# Design review: a helical minibinder for a Streblomastix strix protein

The starting design is a 63-residue minibinder whose two helices lie against the putative thioesterase domain-containing protein of Streblomastix strix. Its structures and all the outcomes below come from a computed model, so they are plausible predictions that no experiment has checked.

Target sequence: MNNSVEAMRIANIEIQNEEQCIFCNVWIPIEPITNQHGSAFGGSIYSLALITGWSLISAELSDHLAVIQEANIKYKRPVIGPFLLAKCIVQRSSEEYSNILKLKNEKIKGKVNIEIKVYSVKAVIQDVNESTAEAEAIMTAKFHAAPCAFH

Starting binder sequence: NEKEEIIKKMKKLLKEIKKLQKELREAKRKKDKEEIQKLLEENTKAWFEYFELKFELIYIYSQ

Predicted starting complex, target first:
């Protein structure tokens, strides 16, 4: 996770702030992280999901610094690729989004709880419809976010 | 002073990122595959530069 330069060489990232939601998508080919059974290593899935959640929080709370406090991941099915998509989406109607806005607007520290889902996809830029696609792994994560000091 | 310079760079980069985000949405609307791919690569690079600066701030604040 701390070697973001190596991740940047093979990853693609899209972060958008849309009318109904904010989201972060991270795509990576599974070939470099494949186990002996032809699917992505669980440790790599964990790290990429975490980075995806961190990226969304960091983009949305641009005046805050976020660090991971705890995370839980459930591995439901192998990620067979050829690409891994990690997707973090927060609906604007959600309690989680309301909390993010509170931290942002009041410039206070707090906890941010988010969910990250991991999928197998055929190509970079291929997205999934969360209402119909079943995630291969699901992470729930709690981040501590605190405002940057300003002078 | 080091913190302030990093934050200033991050704010400038965020303006560039927001412009790229708009262009990427427009390219998707037009279904211009070559432009989408180009903008996705540029957007990815810009985000990673932004995140490297954030990591630097986290390190400084942890000292």
């Amino acid at each position: 996770m701390n070697n973001s330069v190596e991740a940047m060489r093979i990853a693609n990232i899209e972060i958008q702030n849309e009318e109904q939601c904010i989201f972060c998508n991270v795509w990576i080919p599974i070939e470099p992280i494949t186990n002996q059974h032809g699917s992505a290593f669980g440790g790599s899935i964990y790290s990429l999901a975490l980075i995806t959640g961190w990226s969304l929080i960091s983009a949305e709370l641009s005046d805050h610094l976020a660090v991971i406090q705890e995370a839980n991941i459930k591995y439901k099915r192998p990620v067979i690729g050829p690409f891994l998509l990690a997707k973090c989406i927060v609906q604007r109607s959600s309690e989680e989004y309301s909390n993010i806005l509170k931290l942002k607007n009041e410039k206070i520290k707090g906890k941010v709880n988010i969910e990250i889902k991991v999928y197998s996809v055929k190509a970079v830029i291929q997205d999934v419809n969360e209402s119909t696609a079943e995630a291969e792994a699901i992470m729930t994560a709690k981040f501590h976010a605190a405002p940057c000091a300003f002078h | 002073n080091e913190k302030e310079e990093i934050i200033k760079k991050m704010k400038k980069l965020l303006k560039e990122i927001k412009k790229l985000q708009k262009e990427l949405r427009e390219a998707k609307r037009k279904k211009d595959k070559e432009e989408i791919q180009k903008l996705l690569e540029e957007n990815t690079k810009a985000w990673f530069e932004y995140f490297e600066l954030k990591f630097e701030l986290i390190y400084i604040y942890s000292q």

Residues belong to the binder unless labelled as the target's. From helix 1, Gln21, Leu24, Arg25 and Lys28 meet the target strand at Glu14 to Gln16, while Ile7 rests on target Phe150. Helix 2 supplies most of the interface. It runs from target Ile125 across that strand, over the target helix bearing Trp54 and Ser58, and on to target Leu65 and Ala149. Each round edits the parent sequence, meaning the best design so far.

## 1. p.Gln21Asp + p.Glu41Asp

Gln21 hydrogen-bonds to the backbone of target Ile15, and Glu41 only grazes target Asn12. The variant is a poorer predicted binder and is set aside. Asp21 loses the bond, Asp41 makes no lasting contact, and Arg25 lets go of target Gln16. Aspartate is shorter than glutamine and cannot donate a side-chain hydrogen bond, which may explain the loss.

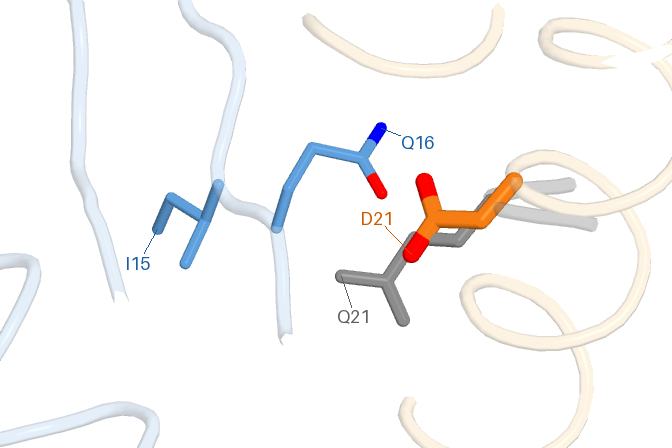
The p.Gln21Asp edit beside target Ile15 and Gln16, with the old side chain gray, the new one orange and target residues blue. Only one of the repeated predictions is pictured each time, with dashes for its possible hydrogen bonds; the description keeps to bonds found in a majority of the models.

## 2. p.Glu52Tyr + p.Leu57Glu

Glu52 has no stable partner, while Leu57 packs against target Leu65. The pair is predicted to be harmless but brings no gain, so the parent sequence stays. Tyr52 remains out of contact and Glu57 hydrogen-bonds to target His151. That polar contact may offset the packing lost at target Leu65 and Ser58.

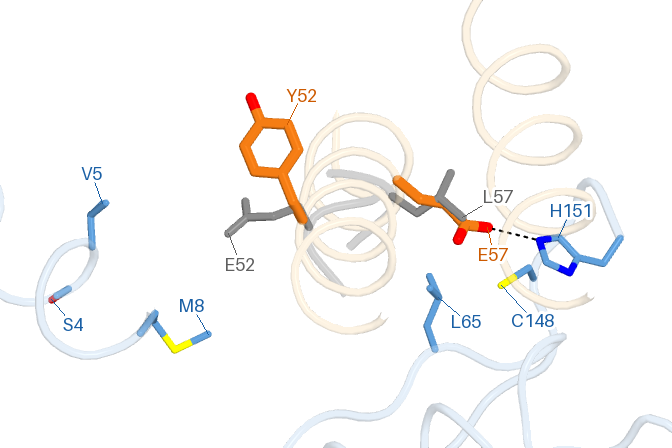
The p.Leu57Glu and p.Glu52Tyr edits with target Val5, Met8, Leu65 and His151.

## 3. p.Leu40Gln + p.Asn43Trp

Leu40 lies against target Asn12, and Asn43 brushes target Ile13 and Glu14. These edits are predicted to destabilize the complex severely and are dropped. The model finds no reliable placement for the binder. Lost hydrophobic packing at 40 or a bulky indole beside the target strand could be responsible.

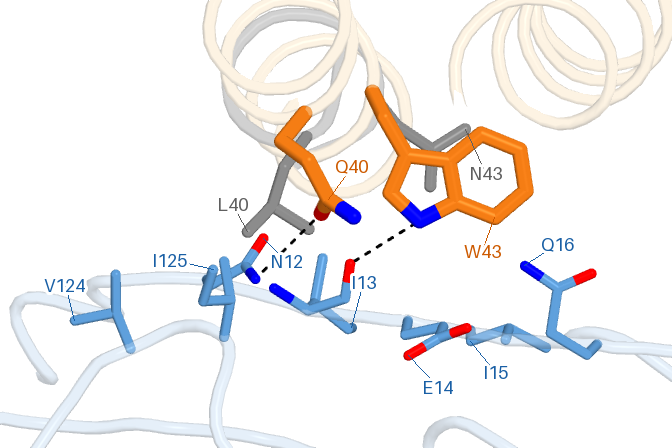
The p.Leu40Gln and p.Asn43Trp edits near target Asn12 to Gln16 and Ile125.

## 4. p.Met10Gln + p.Lys33Ile

Met10 makes glancing contact with target Ser62, and Lys33 holds nothing steadily. The result is a better predicted binder and becomes the parent sequence. Gln10 sits clear of the target, while Ile33 packs on target Ile125, a hydrophobic pairing that plausibly helps. Elsewhere, Tyr50 takes over the bond to the backbone of target Ser58 from Lys54, which also releases target Leu61, and Tyr61 reaches target Cys148. The gain cannot be assigned to either edit alone.

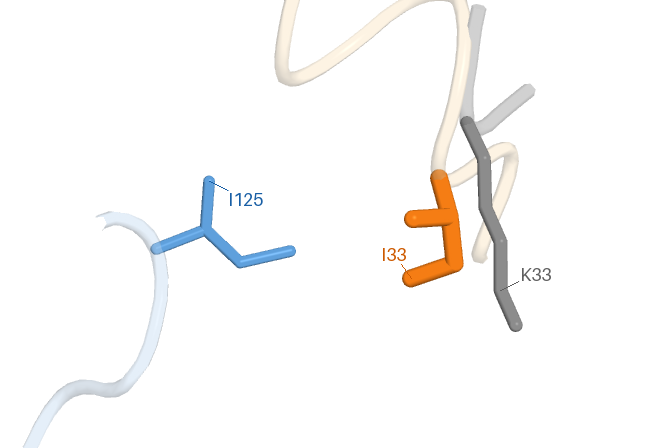
The p.Lys33Ile edit beside target Ile125.

## 5. p.Arg25Met + p.Tyr61Leu

Arg25 packs against target Gln16 and hydrogen-bonds to it. Tyr61 lies on target Leu65, Cys148 and Ala149, bonding to the backbone of the last. The variant is predicted to bind far more weakly and is discarded. No dependable arrangement emerges, perhaps because neither new side chain can replace the hydrogen bonds at these widely separated sites.

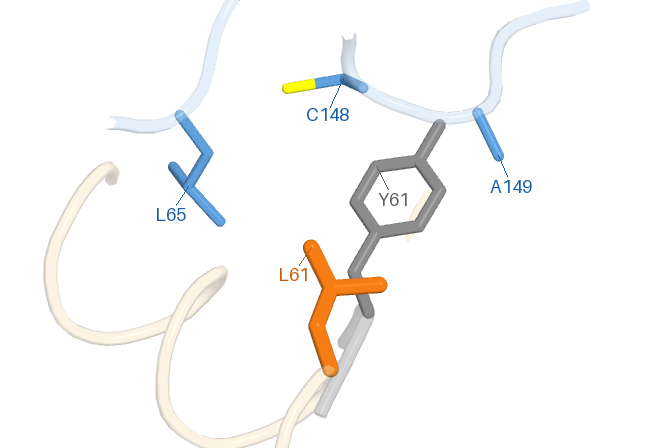
The p.Tyr61Leu edit among target Leu65, Cys148 and Ala149.

## 6. p.Arg25Ser + p.Lys54Ser

Arg25 again starts on target Gln16. Lys54 packs on target Trp54 and Leu65 and bonds to the backbone of target Ser62 and His64. The combination is predicted to be very harmful, and the parent sequence stands. The binder's position becomes uncertain. Serine is polar, but probably too short to reach either set of partners.

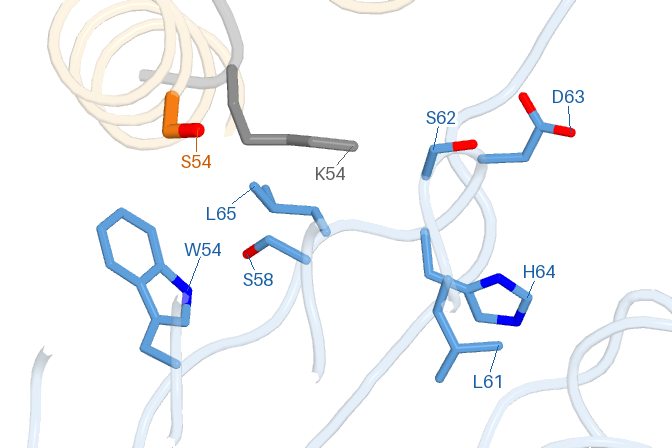
The p.Lys54Ser edit with target Trp54, Ser62, His64 and Leu65.

## 7. p.Glu4Lys + p.Glu41Met

Glu4 has no persistent target contact, and Glu41 skims target Asn12. Predicted binding is essentially unchanged, so the edits are not kept. Lys4 still has no partner and Met41 is just as marginal as the glutamate. Both sites seem peripheral enough to accept a change of charge.

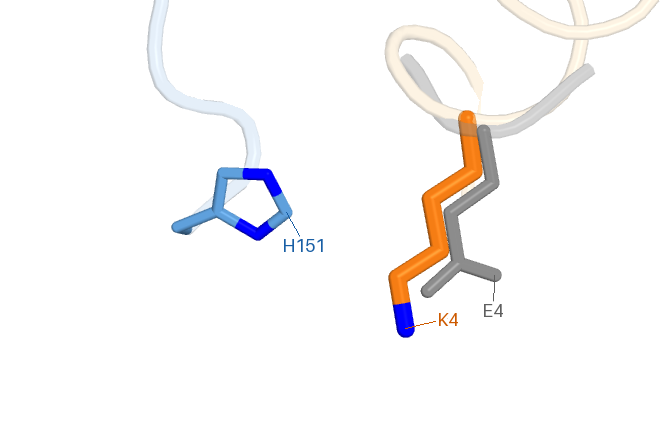
The p.Glu4Lys edit with target His151.

## 8. p.Asn43Tyr + p.Thr44Trp

Asn43 and Thr44 both hydrogen-bond to the backbone of target Ile13, and Thr44 also packs on target Asn12 and Ile13. This is a much poorer predicted binder and goes no further. The model cannot seat it with confidence. The helix runs close to the strand here, so large rings probably force the two apart.

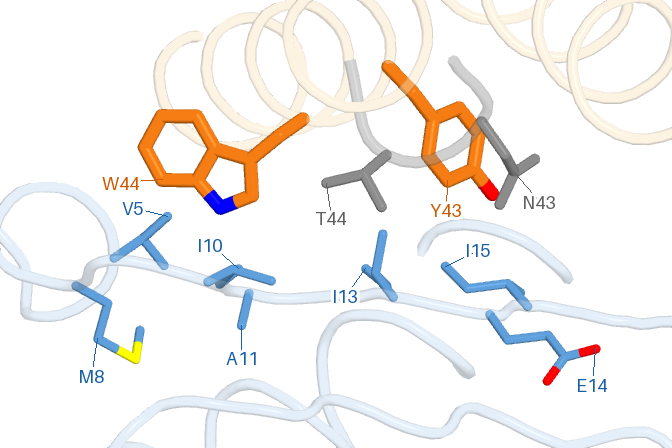
The p.Thr44Trp and p.Asn43Tyr edits near target Ile10, Ala11 and Ile13 to Ile15.

## 9. p.Phe51Leu + p.Leu57Val

Phe51 spans target Ile13, Ile15, Trp54, Ser55 and Ser58, while Leu57 rests on target Leu65. The pair is predicted to destabilize the complex greatly and is rejected. Leu51 retains only target Trp54, and Val57 shifts to target Phe150. Despite some gains nearby, Tyr50 loses target Ser58, Lys54 leaves target Trp54 and Tyr61 leaves target Leu65. Shrinking both side chains together may loosen this end of helix 2.

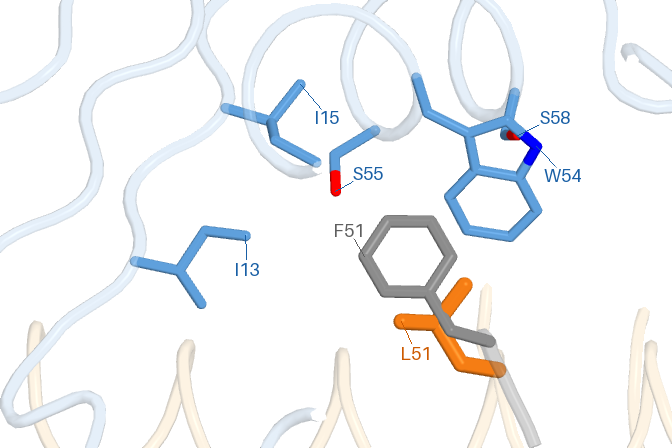
The p.Phe51Leu edit among target Ile13, Ile15, Trp54, Ser55 and Ser58.

## 10. p.Thr44Ser + p.Phe51Leu

Thr44 packs on target Asn12 and Ile13 and bonds to the latter's backbone; Phe51 bridges the target strand and helix. This variant is predicted to bind more tightly and is carried forward. Ser44 keeps the backbone bond, and Leu51 packs on target Trp54 and Ser55. Ile58 gains target Trp54 and the Gln21 backbone bonds to target Gln16, although Asn43 loses its bond. Smaller side chains may let the helix settle more comfortably. Because Leu51 appears in round 9 too, that loss now points toward Val57 or the particular pairing.

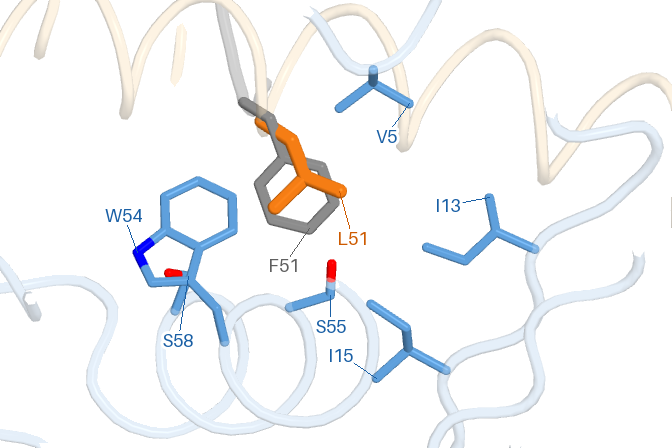
The p.Phe51Leu edit with target Val5, Ile13, Trp54 and Ser55.

## 11. p.Ser44Phe + p.Leu57Ile

Ser44 bonds to the backbone of target Ile13, and Leu57 contacts target Leu65. The edits are predicted to be highly harmful and are left behind. No convincing complex forms in the model. Phenylalanine lacks the hydroxyl and probably crowds the strand, echoing Trp44. Isoleucine, branched near the backbone like valine, may also fit poorly at 57.

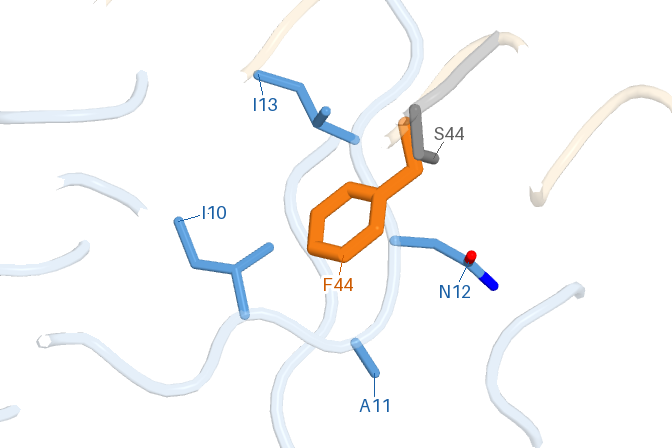
The p.Ser44Phe variant laid onto the earlier design's pose, beside target Ile10 to Ile13.

## 12. p.Glu4Met + p.Leu57Tyr

Glu4 is free of the target, while Leu57 sits on target Leu65. Binding is predicted to be much weaker, so the parent sequence remains. Met4 finds no partner. Tyr57 packs on target Cys148 and bonds to the backbone of target Phe150, but Tyr50, Leu51 and Lys54 lose contacts with the target helix. The ring may draw the binder toward the target's tail at the expense of the central interface.

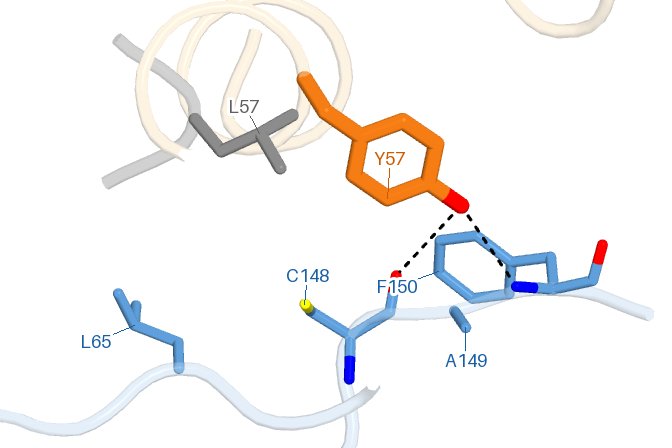
The p.Leu57Tyr edit with target Leu65 and Cys148 to Phe150.

## 13. p.Leu40Gln + p.Lys54His

Leu40 now packs between target Glu14 and Ile125. Lys54 lies along target Trp54, Ser58 and Ser62, bonding to the backbone of target Ser62 and His64. A far poorer predicted binder results and is not retained. Its placement is unresolved. Histidine lacks lysine's reach and flexible charged tip, while glutamine makes a greasy contact polar; either could account for the loss.

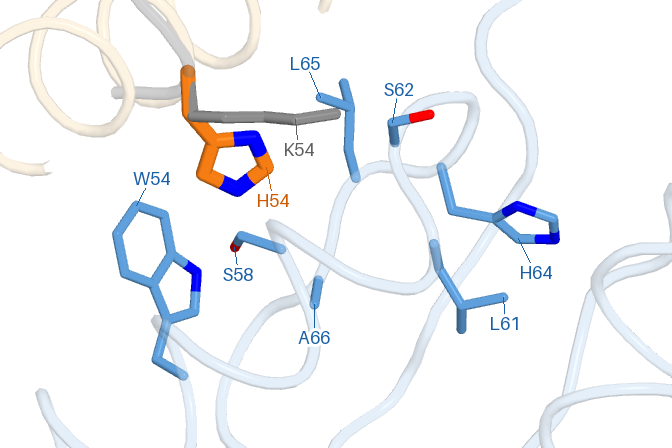
The p.Lys54His variant laid onto the earlier design's pose, near target Trp54, Ser58, Ser62 and His64.

## 14. p.Asn43Gln + p.Phe55Ala

Asn43 only brushes target Ile13 to Ile15, and Phe55 packs on target Val5 and Trp54. Together the edits are predicted to stabilize the complex, giving a new parent sequence. Gln43 packs on target Glu14 and bonds to the backbone of target Ile15. Ala55 makes only faint contact, Ile58 gains target Val67, and Arg25 loses its packing on target Gln16. Glutamine's extra methylene probably provides reach without the bulk of a ring, though removing Phe55 may also contribute.

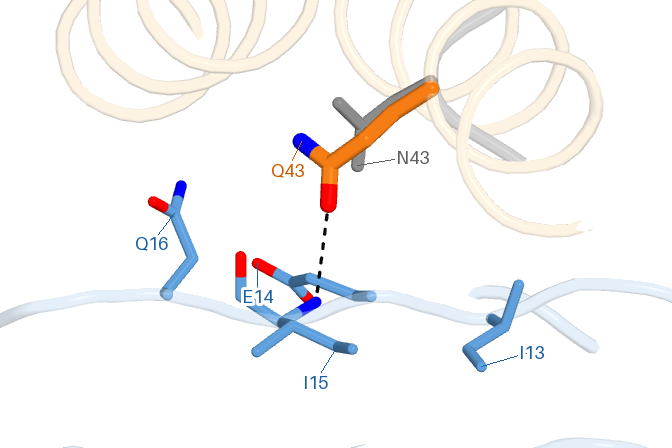
The p.Asn43Gln edit along target Ile13 to Gln16.

## 15. p.Arg25Asn + p.Tyr61Leu

Arg25 hydrogen-bonds to target Gln16 and the backbone of target Asn17. Tyr61 packs on target Leu65 and bonds to the backbone of target Ala149. The change is predicted to be strongly harmful and is not adopted. Asn25 scarcely reaches target Gln16, and Leu61 keeps the packing but loses the bond. Gln21 trades its bond to target Ile15 for one to target Gln16, and Leu24 and Gln37 lose packing. As in round 5, the missing long-reaching donors are a likely cause.

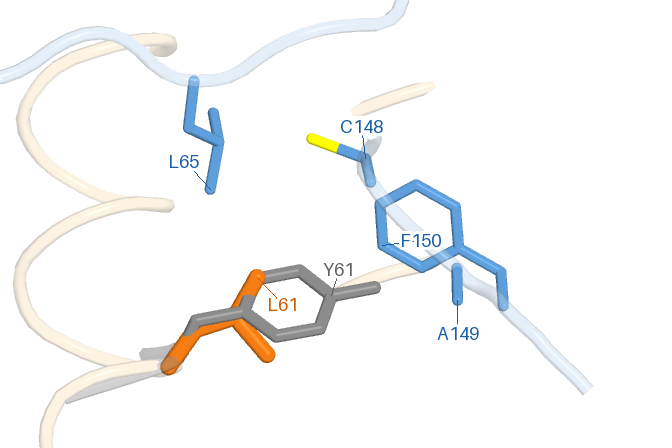
The p.Tyr61Leu edit beside target Leu65 and Cys148 to Phe150.

## 16. p.Glu42Lys + p.Leu51Phe

Glu42 makes no regular contact, and Leu51 packs on target Trp54 and Ser55. The variant is predicted to bind more weakly, leaving the parent sequence in place. Lys42 has no partner, while Phe51 adds target Ile15 and Ser58. However, Gln37 and Leu40 leave target Ile125, with Leu40 moving to target Asn12 and Trp27, and Arg25 releases target Asn17. The larger ring may displace the helix, although an effect of the charge reversal cannot be excluded.

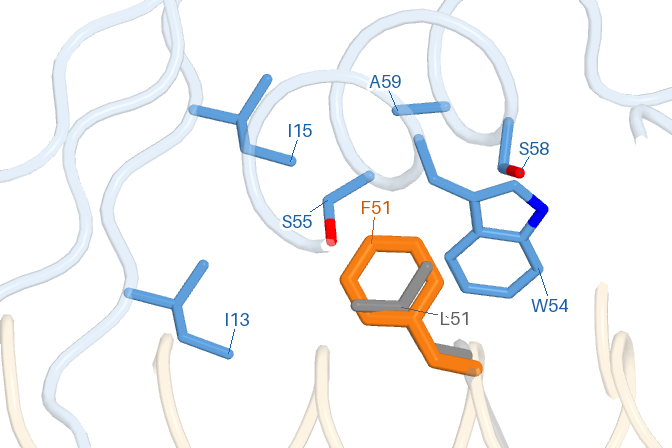
The p.Leu51Phe edit among target Ile15, Trp54, Ser55 and Ser58.

## The resulting design

The overall best comes from round 14 and carries p.Met10Gln + p.Lys33Ile + p.Asn43Gln + p.Thr44Ser + p.Phe51Leu + p.Phe55Ala. It is a far better predicted binder than the start, with a confidently modelled interface. Ile33 is no longer among its main contacts; Gln37 and Leu40 cover target Ile125.

Final binder sequence: NEKEEIIKKQKKLLKEIKKLQKELREAKRKKDIEEIQKLLEEQSKAWFEYLELKAELIYIYSQ

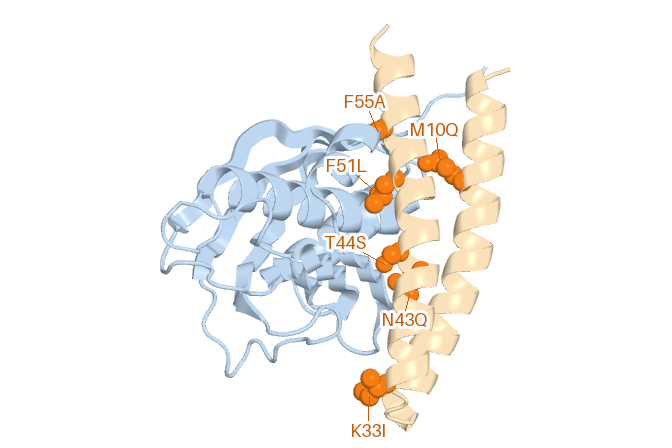
The whole final complex, with the target pale blue, the binder pale orange and side chains that differ from the start as orange spheres.

## What this target wants

Along the target strand from Asn12 to Asn17, the predictions favor hydrogen bonds from side chains of matching length: a small hydroxyl at 44, glutamine at 21 and 43, and arginine at 25. Lys28 pairs with target Glu14, and hydrophobic Leu40 links that residue to target Ile125.

In the center, Trp47 and Phe48, both untested, cover target Ile13 and its neighbors, while Tyr50 bonds to target Ser58. Beside target Trp54, the favored design has leucine at 51 and alanine at 55, so larger side chains are not automatically better. Farther along, it keeps Lys54 for the backbone of target Ser62 and His64, Leu57 and Ile58 on target Leu65, and Tyr61 for the backbone of target Ala149.

The predictions argue against aromatic rings at 43 or 44, glutamine at 40, shorter side chains at 21, 25 or 54, and leucine at 61. At 57, glutamate appears tolerable, whereas valine, isoleucine and tyrosine occur only in much poorer predicted binders. Every round pairs two edits, so each single-position preference remains an inference.